A binder for this bacterial TNT domain-containing protein faces a mixed chemical problem. The site is built of strands and loops, with a little helix, and it exposes greasy side chains alongside backbone groups that can form hydrogen bonds. A partner has to cover the former without stranding the latter away from water.

The target sequence is: MKLPVGTLVDRYGYPGGTFVSPVGTPYPMRALPPGSNQKPYTIYKVLKPIDNVAASKIMPWFGEIGLGIQYELPKSVKSYIEAEHLEEVKIGNVKN

The starting binder, a 112-residue nanobody, is: EVQLVESGGGLVQAGGSLRLSCVASGITLKNNITAWYRQPPGNERDWVATIVLDLTTYADSVKGRFTVSRDNAKNTLYLQMNSLEPEDTATYYCWDNENQIWGQGTLVTVSS

Residues are numbered sequentially along each chain, not by an antibody convention. All structures and binding outcomes here come from computation, and none has been measured. Each step makes one mutation in the working design, the best version so far, and is judged against it.

## Step 1: Trp95 in CDR3

With glycine in place of Trp95, the binder is predicted to hold the target more loosely than the starting design does. The tryptophan hydrogen-bonds to the backbone of the target's Gly24 and lies against its Pro26. Glycine has no side chain for either job, which plausibly explains why the variant finds no reliable pose. Trp95 stays.

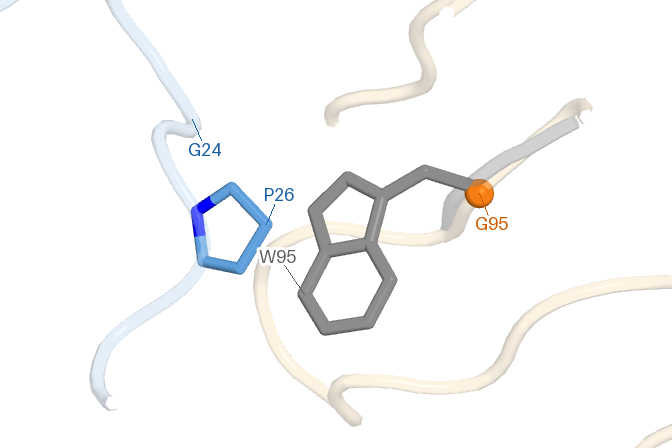
Glycine in place of Trp95, laid onto the earlier pose near target Gly24 and Pro26, with the old side chain gray, the new residue orange and the target blue. Only one of the repeated predictions is pictured each time, with dashes for its possible hydrogen bonds; some don't hold up in repeat predictions, and the text doesn't count them.

## Step 2: Asn97 in CDR3

Given glutamine in place of Asn97, the model expects diminished binding. Asparagine rests against the target's Gly24. Glutamine carries the same amide one carbon farther out, but its placement is too uncertain to show what goes amiss. Asparagine remains.

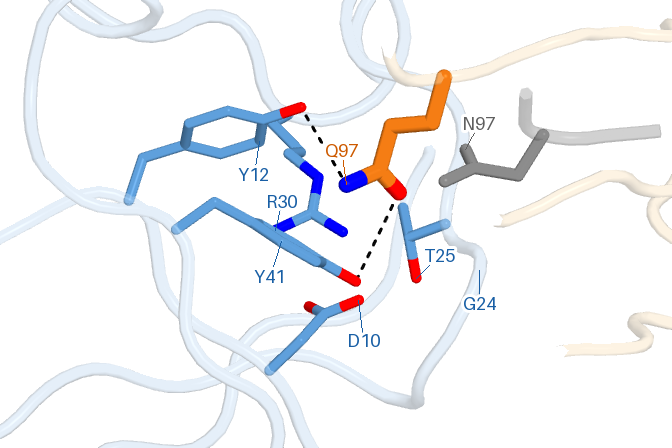
Glutamine in place of Asn97, with target Tyr12, Gly24 and Tyr41.

## Step 3: Ile33 in CDR1

The model suggests that leucine in place of Ile33 leaves affinity lower than before. Isoleucine nestles among the target's Val23, Tyr41, Ile43 and Ile91, whereas the leucine variant has no dependable pose. These side chains are isomers that branch at different carbons, so shape probably matters here as well as greasiness. Ile33 is retained.

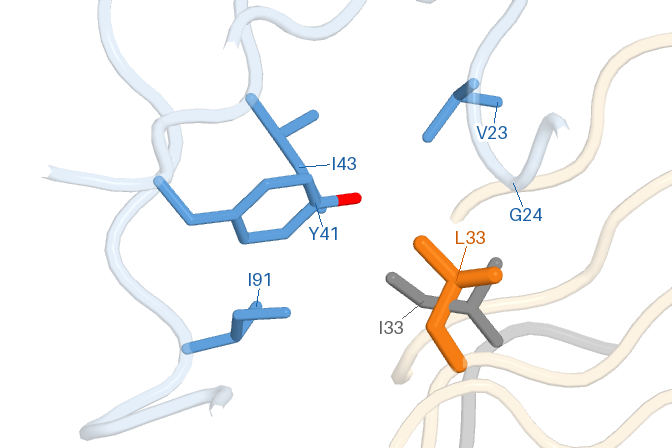
Leucine in place of Ile33, with target Val23, Tyr41, Ile43 and Ile91.

## Step 4: Asn97 in CDR3

Lysine in place of Asn97 renders the binder more potent in predicted binding. It keeps the contact with the target's Gly24, adds packing against Tyr41 and hydrogen-bonds to Tyr12. Lysine is a flexible hydrocarbon chain ending in an amine, so it can plausibly lie along one ring while reaching another's hydroxyl. Lys97 joins the working design.

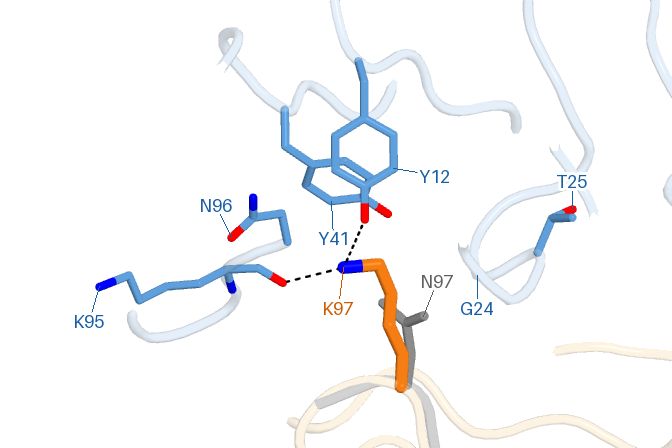
Lysine in place of Asn97, with target Tyr12, Gly24 and Tyr41.

## Step 5: Lys97 in CDR3

With isoleucine in place of Lys97, the modelled hold on the target is far looser than the working design's. No trustworthy pose emerges. Isoleucine is shorter, branched and unable to reproduce the hydrogen bond to the target's Tyr12, suggesting that this position needs reach and a polar tip. Lysine stays.

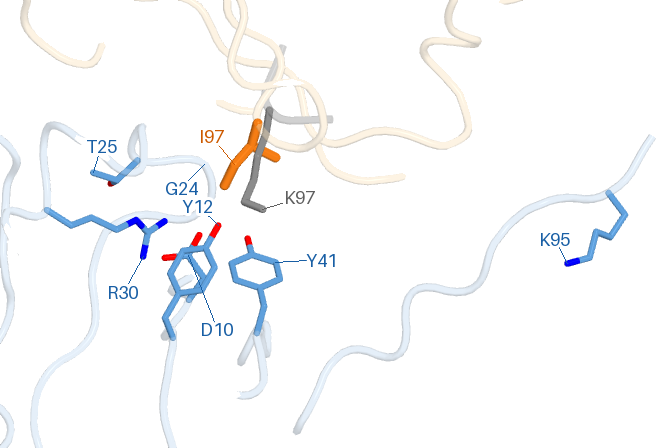
Isoleucine in place of Lys97, with target Tyr12, Gly24 and Tyr41.

## Step 6: Ile33 in CDR1

Given threonine in place of Ile33, the model expects weaker binding. Threonine still touches the target's Val23 but gives up Tyr41 and Ile43, and the binder's Lys97 loses its hydrogen bond to target Tyr12. Although it branches like isoleucine, threonine seems too small and polar to fill this patch. Isoleucine is kept.

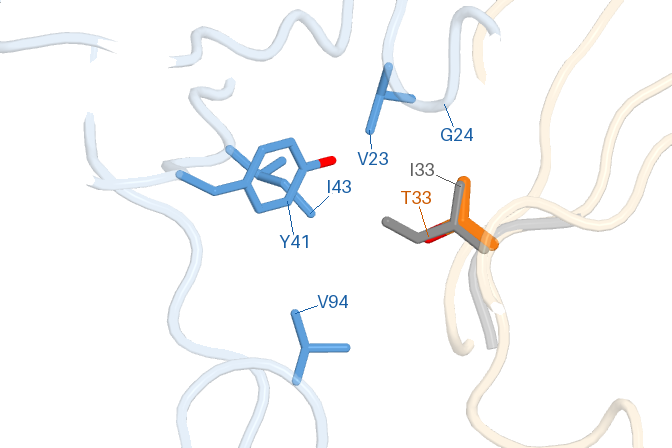
Threonine in place of Ile33, with target Val23, Tyr41 and Ile43.

## Step 7: Thr50 in CDR2

The model suggests that serine in place of Thr50 raises affinity. Both residues touch the target's Val23 and hydrogen-bond to its backbone, but now the binder's Val52 reaches that valine too. Removing a methyl group while keeping the hydroxyl may let the loop settle closer. Ser50 is carried forward alongside Lys97.

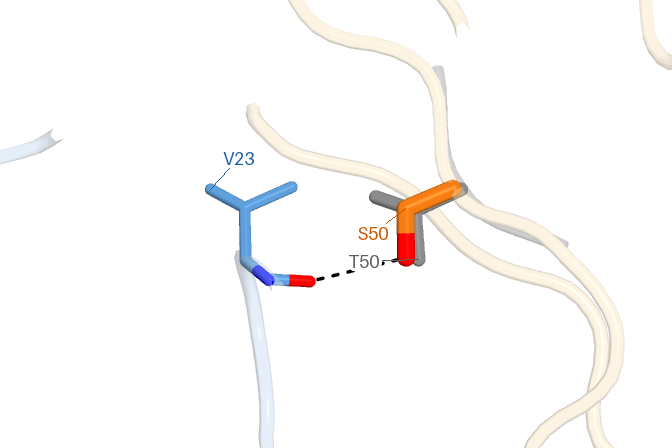
Serine in place of Thr50, with target Val23.

## Step 8: Thr57 in CDR2

Glutamine in place of Thr57 makes the binder much less potent in predicted binding. Locally little changes: both residues touch the target's Thr7 and Leu8 and hydrogen-bond to the Leu8 backbone. Elsewhere, the binder's Val52 gains target Leu8, but its Ile33 loses target Tyr41, Ile43 and Ile91. The longer side chain may be accommodated at the expense of that distant packing. Threonine stays.

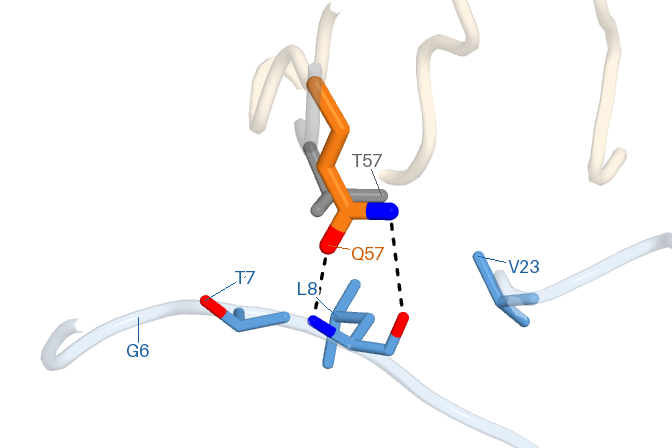
Glutamine in place of Thr57, with target Thr7 and Leu8.

## Step 9: Thr57 in CDR2

With serine in place of Thr57, the binder is predicted to hold on about as tightly as the working design does. Serine drops the contact with the target's Thr7 but keeps both the packing and the backbone hydrogen bond at Leu8. Threonine's methyl group thus appears dispensable. With nothing gained, Thr57 remains.

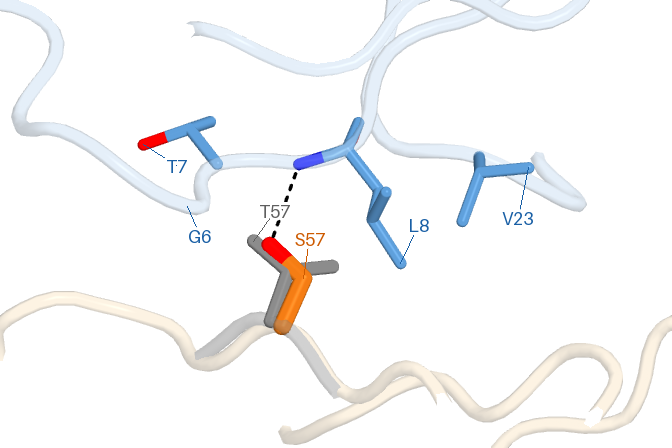
Serine in place of Thr57, with target Thr7 and Leu8.

## Step 10: Thr57 in CDR2

Given leucine in place of Thr57, the model expects sharply diminished binding and cannot settle on a pose. Leucine might seem a natural partner for the target's Leu8, but it is bulkier than threonine and lacks a hydroxyl. Crowding beside the target strand is a reasonable guess. The mutation is dropped.

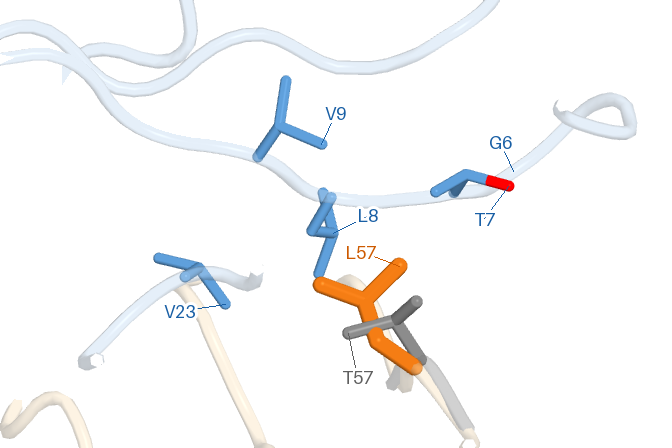
Leucine in place of Thr57, laid onto the earlier pose near target Thr7 and Leu8.

## Step 11: Val52 in CDR2

The model suggests that phenylalanine in place of Val52 lowers affinity. The ring trades valine's contacts with target Val23 and Ile91 for Ile43 and Val89. Meanwhile the binder's Ile33 loses target Ile91, and its Leu55 loses target Val89. The larger group apparently competes with its neighbours for the same hydrophobic surface. Val52 is retained.

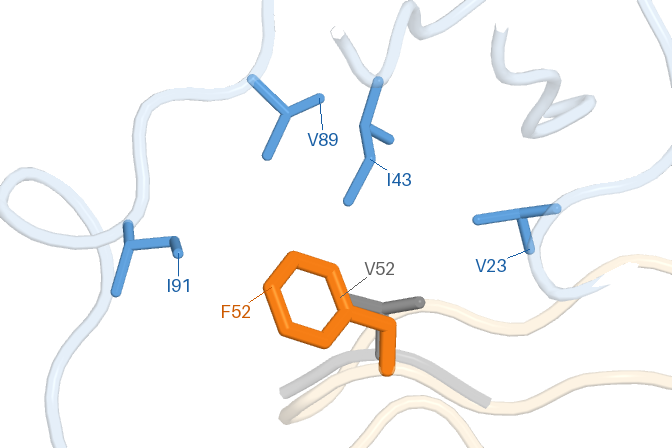
Phenylalanine in place of Val52, with target Val23, Ile43, Val89 and Ile91.

## Step 12: Thr57 in CDR2

Tryptophan in place of Thr57 leaves the binder far less potent in predicted binding. Threonine sits close against the target's Thr7 and Leu8, while this variant cannot be placed with confidence. The large, rigid indole probably has no room there. Threonine stays.

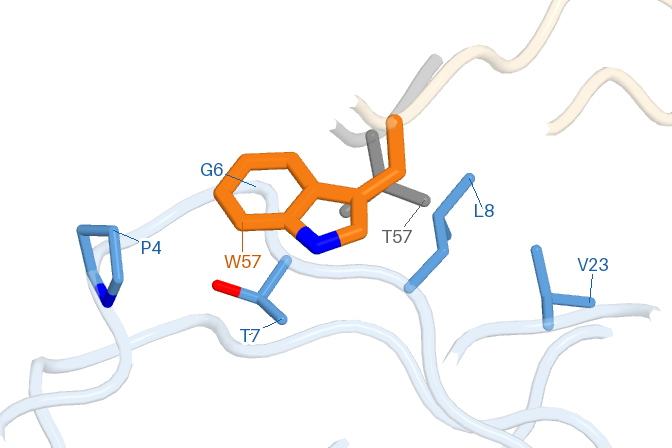
Tryptophan in place of Thr57, with target Pro4, Thr7 and Leu8.

## Step 13: Thr57 in CDR2

With phenylalanine in place of Thr57, the predicted grip is much looser than the working design's. No credible arrangement replaces threonine's contacts with target Thr7 and Leu8. Polar, aliphatic and aromatic replacements larger than threonine have all fared badly, which points to size as the limit. Thr57 is kept.

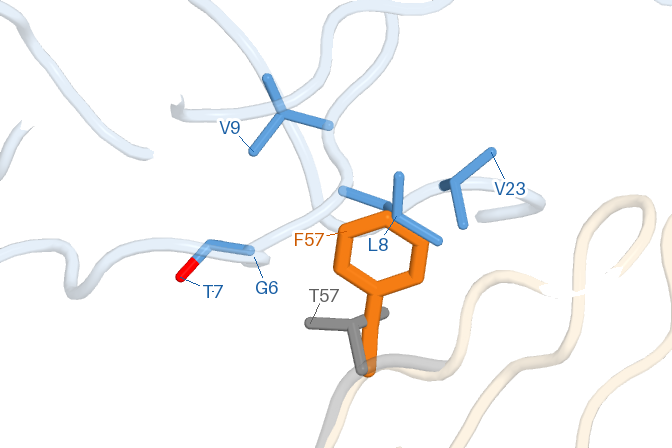
Phenylalanine in place of Thr57, laid onto the earlier pose near target Thr7 and Leu8.

## Step 14: Ile33 in CDR1

Given phenylalanine in place of Ile33, the model expects greatly diminished binding, and the pose becomes uncertain. A flat ring presumably cannot fit where isoleucine does, among target Val23, Tyr41, Ile43 and Ile91. Together with leucine and threonine, this suggests a patch that is particular about both volume and shape. Isoleucine remains.

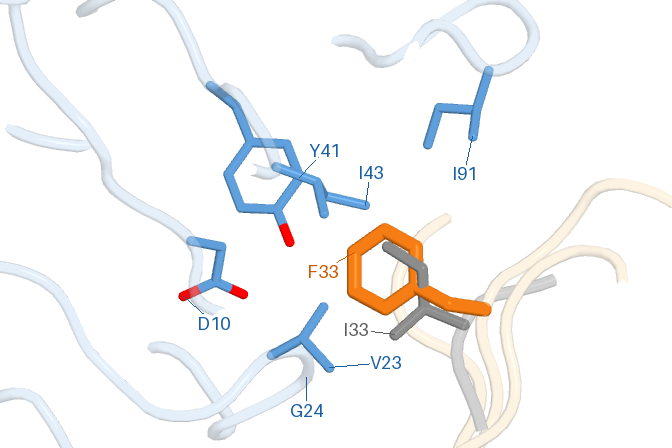
Phenylalanine in place of Ile33, with target Val23, Tyr41, Ile43 and Ile91.

## Step 15: Glu98 in CDR3

The model suggests that glutamine in place of Glu98 leaves affinity higher than before. Glutamate has no lasting target contact, whereas glutamine rests on the target's Val94, perhaps because a neutral amide sheds water more easily than a carboxylate. The binder's Leu53 gains target Ile91, and its Lys97 gains a hydrogen bond to the backbone of target Asn96.

There are apparent costs: Lys97 now lies near the target's Arg30, another positive charge, and the binder's Val52 loses target Val23. Gln98 nevertheless enters the working design.

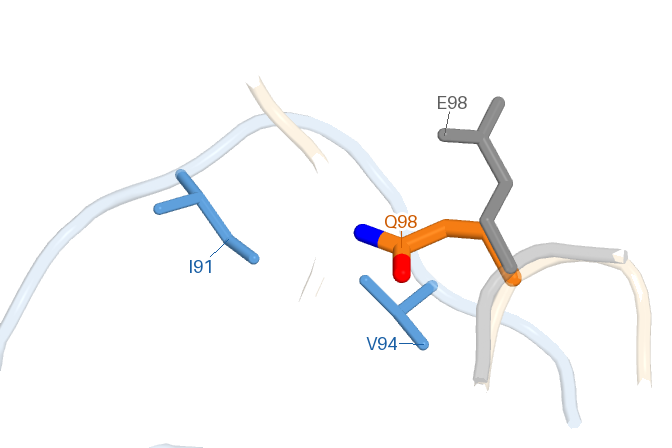
Glutamine in place of Glu98, with target Ile91 and Val94.

## Step 16: Gln100 in CDR3

Arginine in place of Gln100 renders the binder neither more nor less potent in predicted binding. Both side chains lean on the target's Asn96, and the added charge finds no new partner. Glutamine stays.

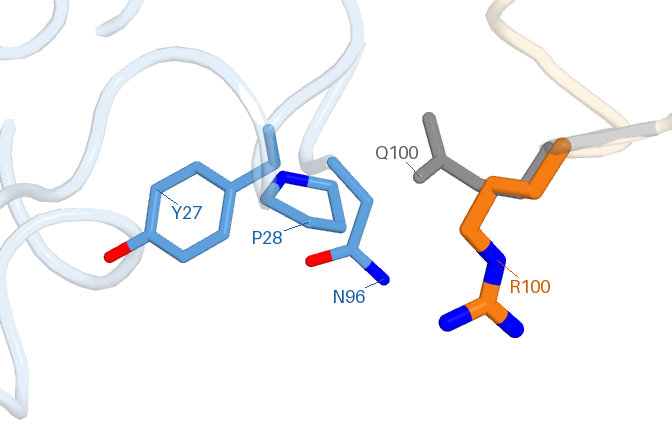
Arginine in place of Gln100, with target Tyr27, Pro28 and Asn96.

## Step 17: Leu55 in CDR2

With threonine in place of Leu55, the binder is predicted to hold on more loosely than the working design does. Threonine keeps the target's Leu8 but exchanges Val89 for Val23, and the pose shifts. The binder's Trp47 gains target Pro26 and Met29, and its Ser50 hydrogen-bonds to the backbone of target Gly24. However, binder Ile33 loses target Val23 and Ile91, and binder Tyr37 loses target Pro26. Leucine's longer hydrophobic reach may help keep the surfaces in register, and it is retained.

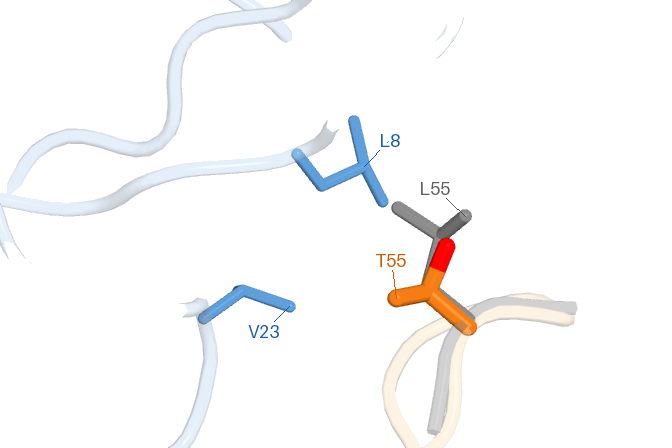
Threonine in place of Leu55, with the old binder laid onto the new pose near target Leu8 and Val23.

## Step 18: Thr57 in CDR2

Given glycine in place of Thr57, the model expects diminished binding. Glycine only grazes the target's Leu8, and the backbone hydrogen bond and Thr7 contact disappear. The binder's Leu55 picks up target Lys45, while its Lys97 loses packing on target Asn96. Smallness alone seems insufficient here, so threonine stays.

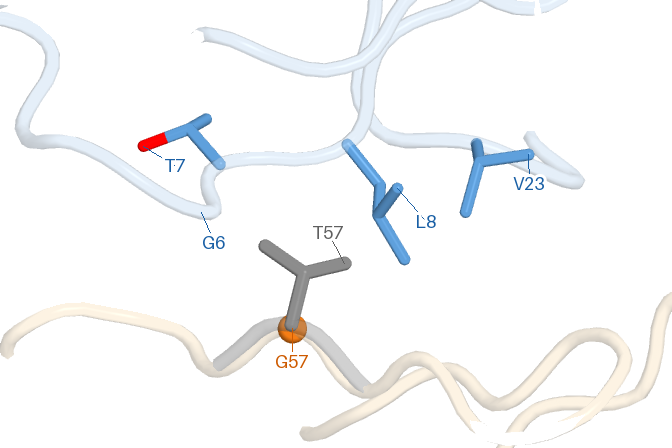
Glycine in place of Thr57, with target Thr7 and Leu8.

## What this target asks of a binder

The best design carries serine in place of Thr50, lysine in place of Asn97 and glutamine in place of Glu98. It is predicted to bind far better than the start, with moderate confidence in the modelled interface.

Its sequence is: EVQLVESGGGLVQAGGSLRLSCVASGITLKNNITAWYRQPPGNERDWVASIVLDLTTYADSVKGRFTVSRDNAKNTLYLQMNSLEPEDTATYYCWDKQNQIWGQGTLVTVSS

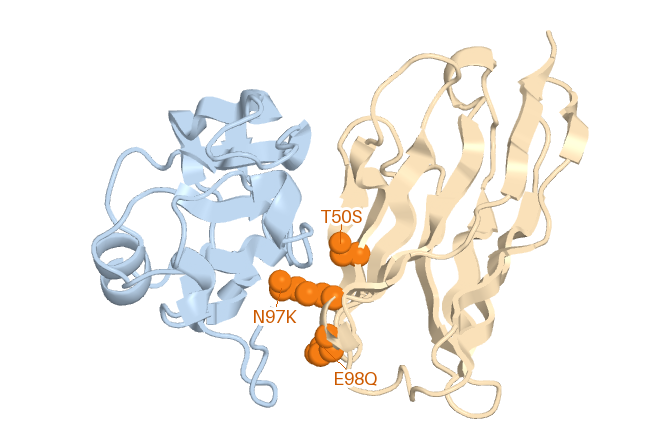
The final complex, with the target pale blue, the binder pale orange and the side chains that differ from the start as orange spheres.

The predictions favor closely fitted aliphatic side chains over the target's hydrophobic surface: binder Ile33 among target Val23, Tyr41, Ile43 and Ile91, binder Val52 against target Ile91, and binder Leu55 across target Leu8 and Val89.

For the target's exposed backbone, they favor serine at binder position 50 facing Val23, threonine or serine at 57 facing Leu8, and tryptophan at 95 facing Gly24 and Pro26. In CDR3 they also prefer the long, amine-tipped Lys97 reaching target Tyr12 and a neutral Gln98 beside target Val94. Binder position 100 accepts glutamine or arginine.

The binder's framework also contributes, with Tyr37, Trp47 and Trp102 covering the target's Pro22 and Pro26 between them, and Asp46 forming a salt bridge to target Lys57. These binder positions are never varied, so their importance is untested.

The predictions argue against aromatic rings at binder positions 33, 52 and 57, anything bulkier than threonine at 57, and isoleucine or glutamine at 97. They equally disfavor trimming Ile33 or Leu55 to threonine, or stripping Thr57 or Trp95 down to glycine.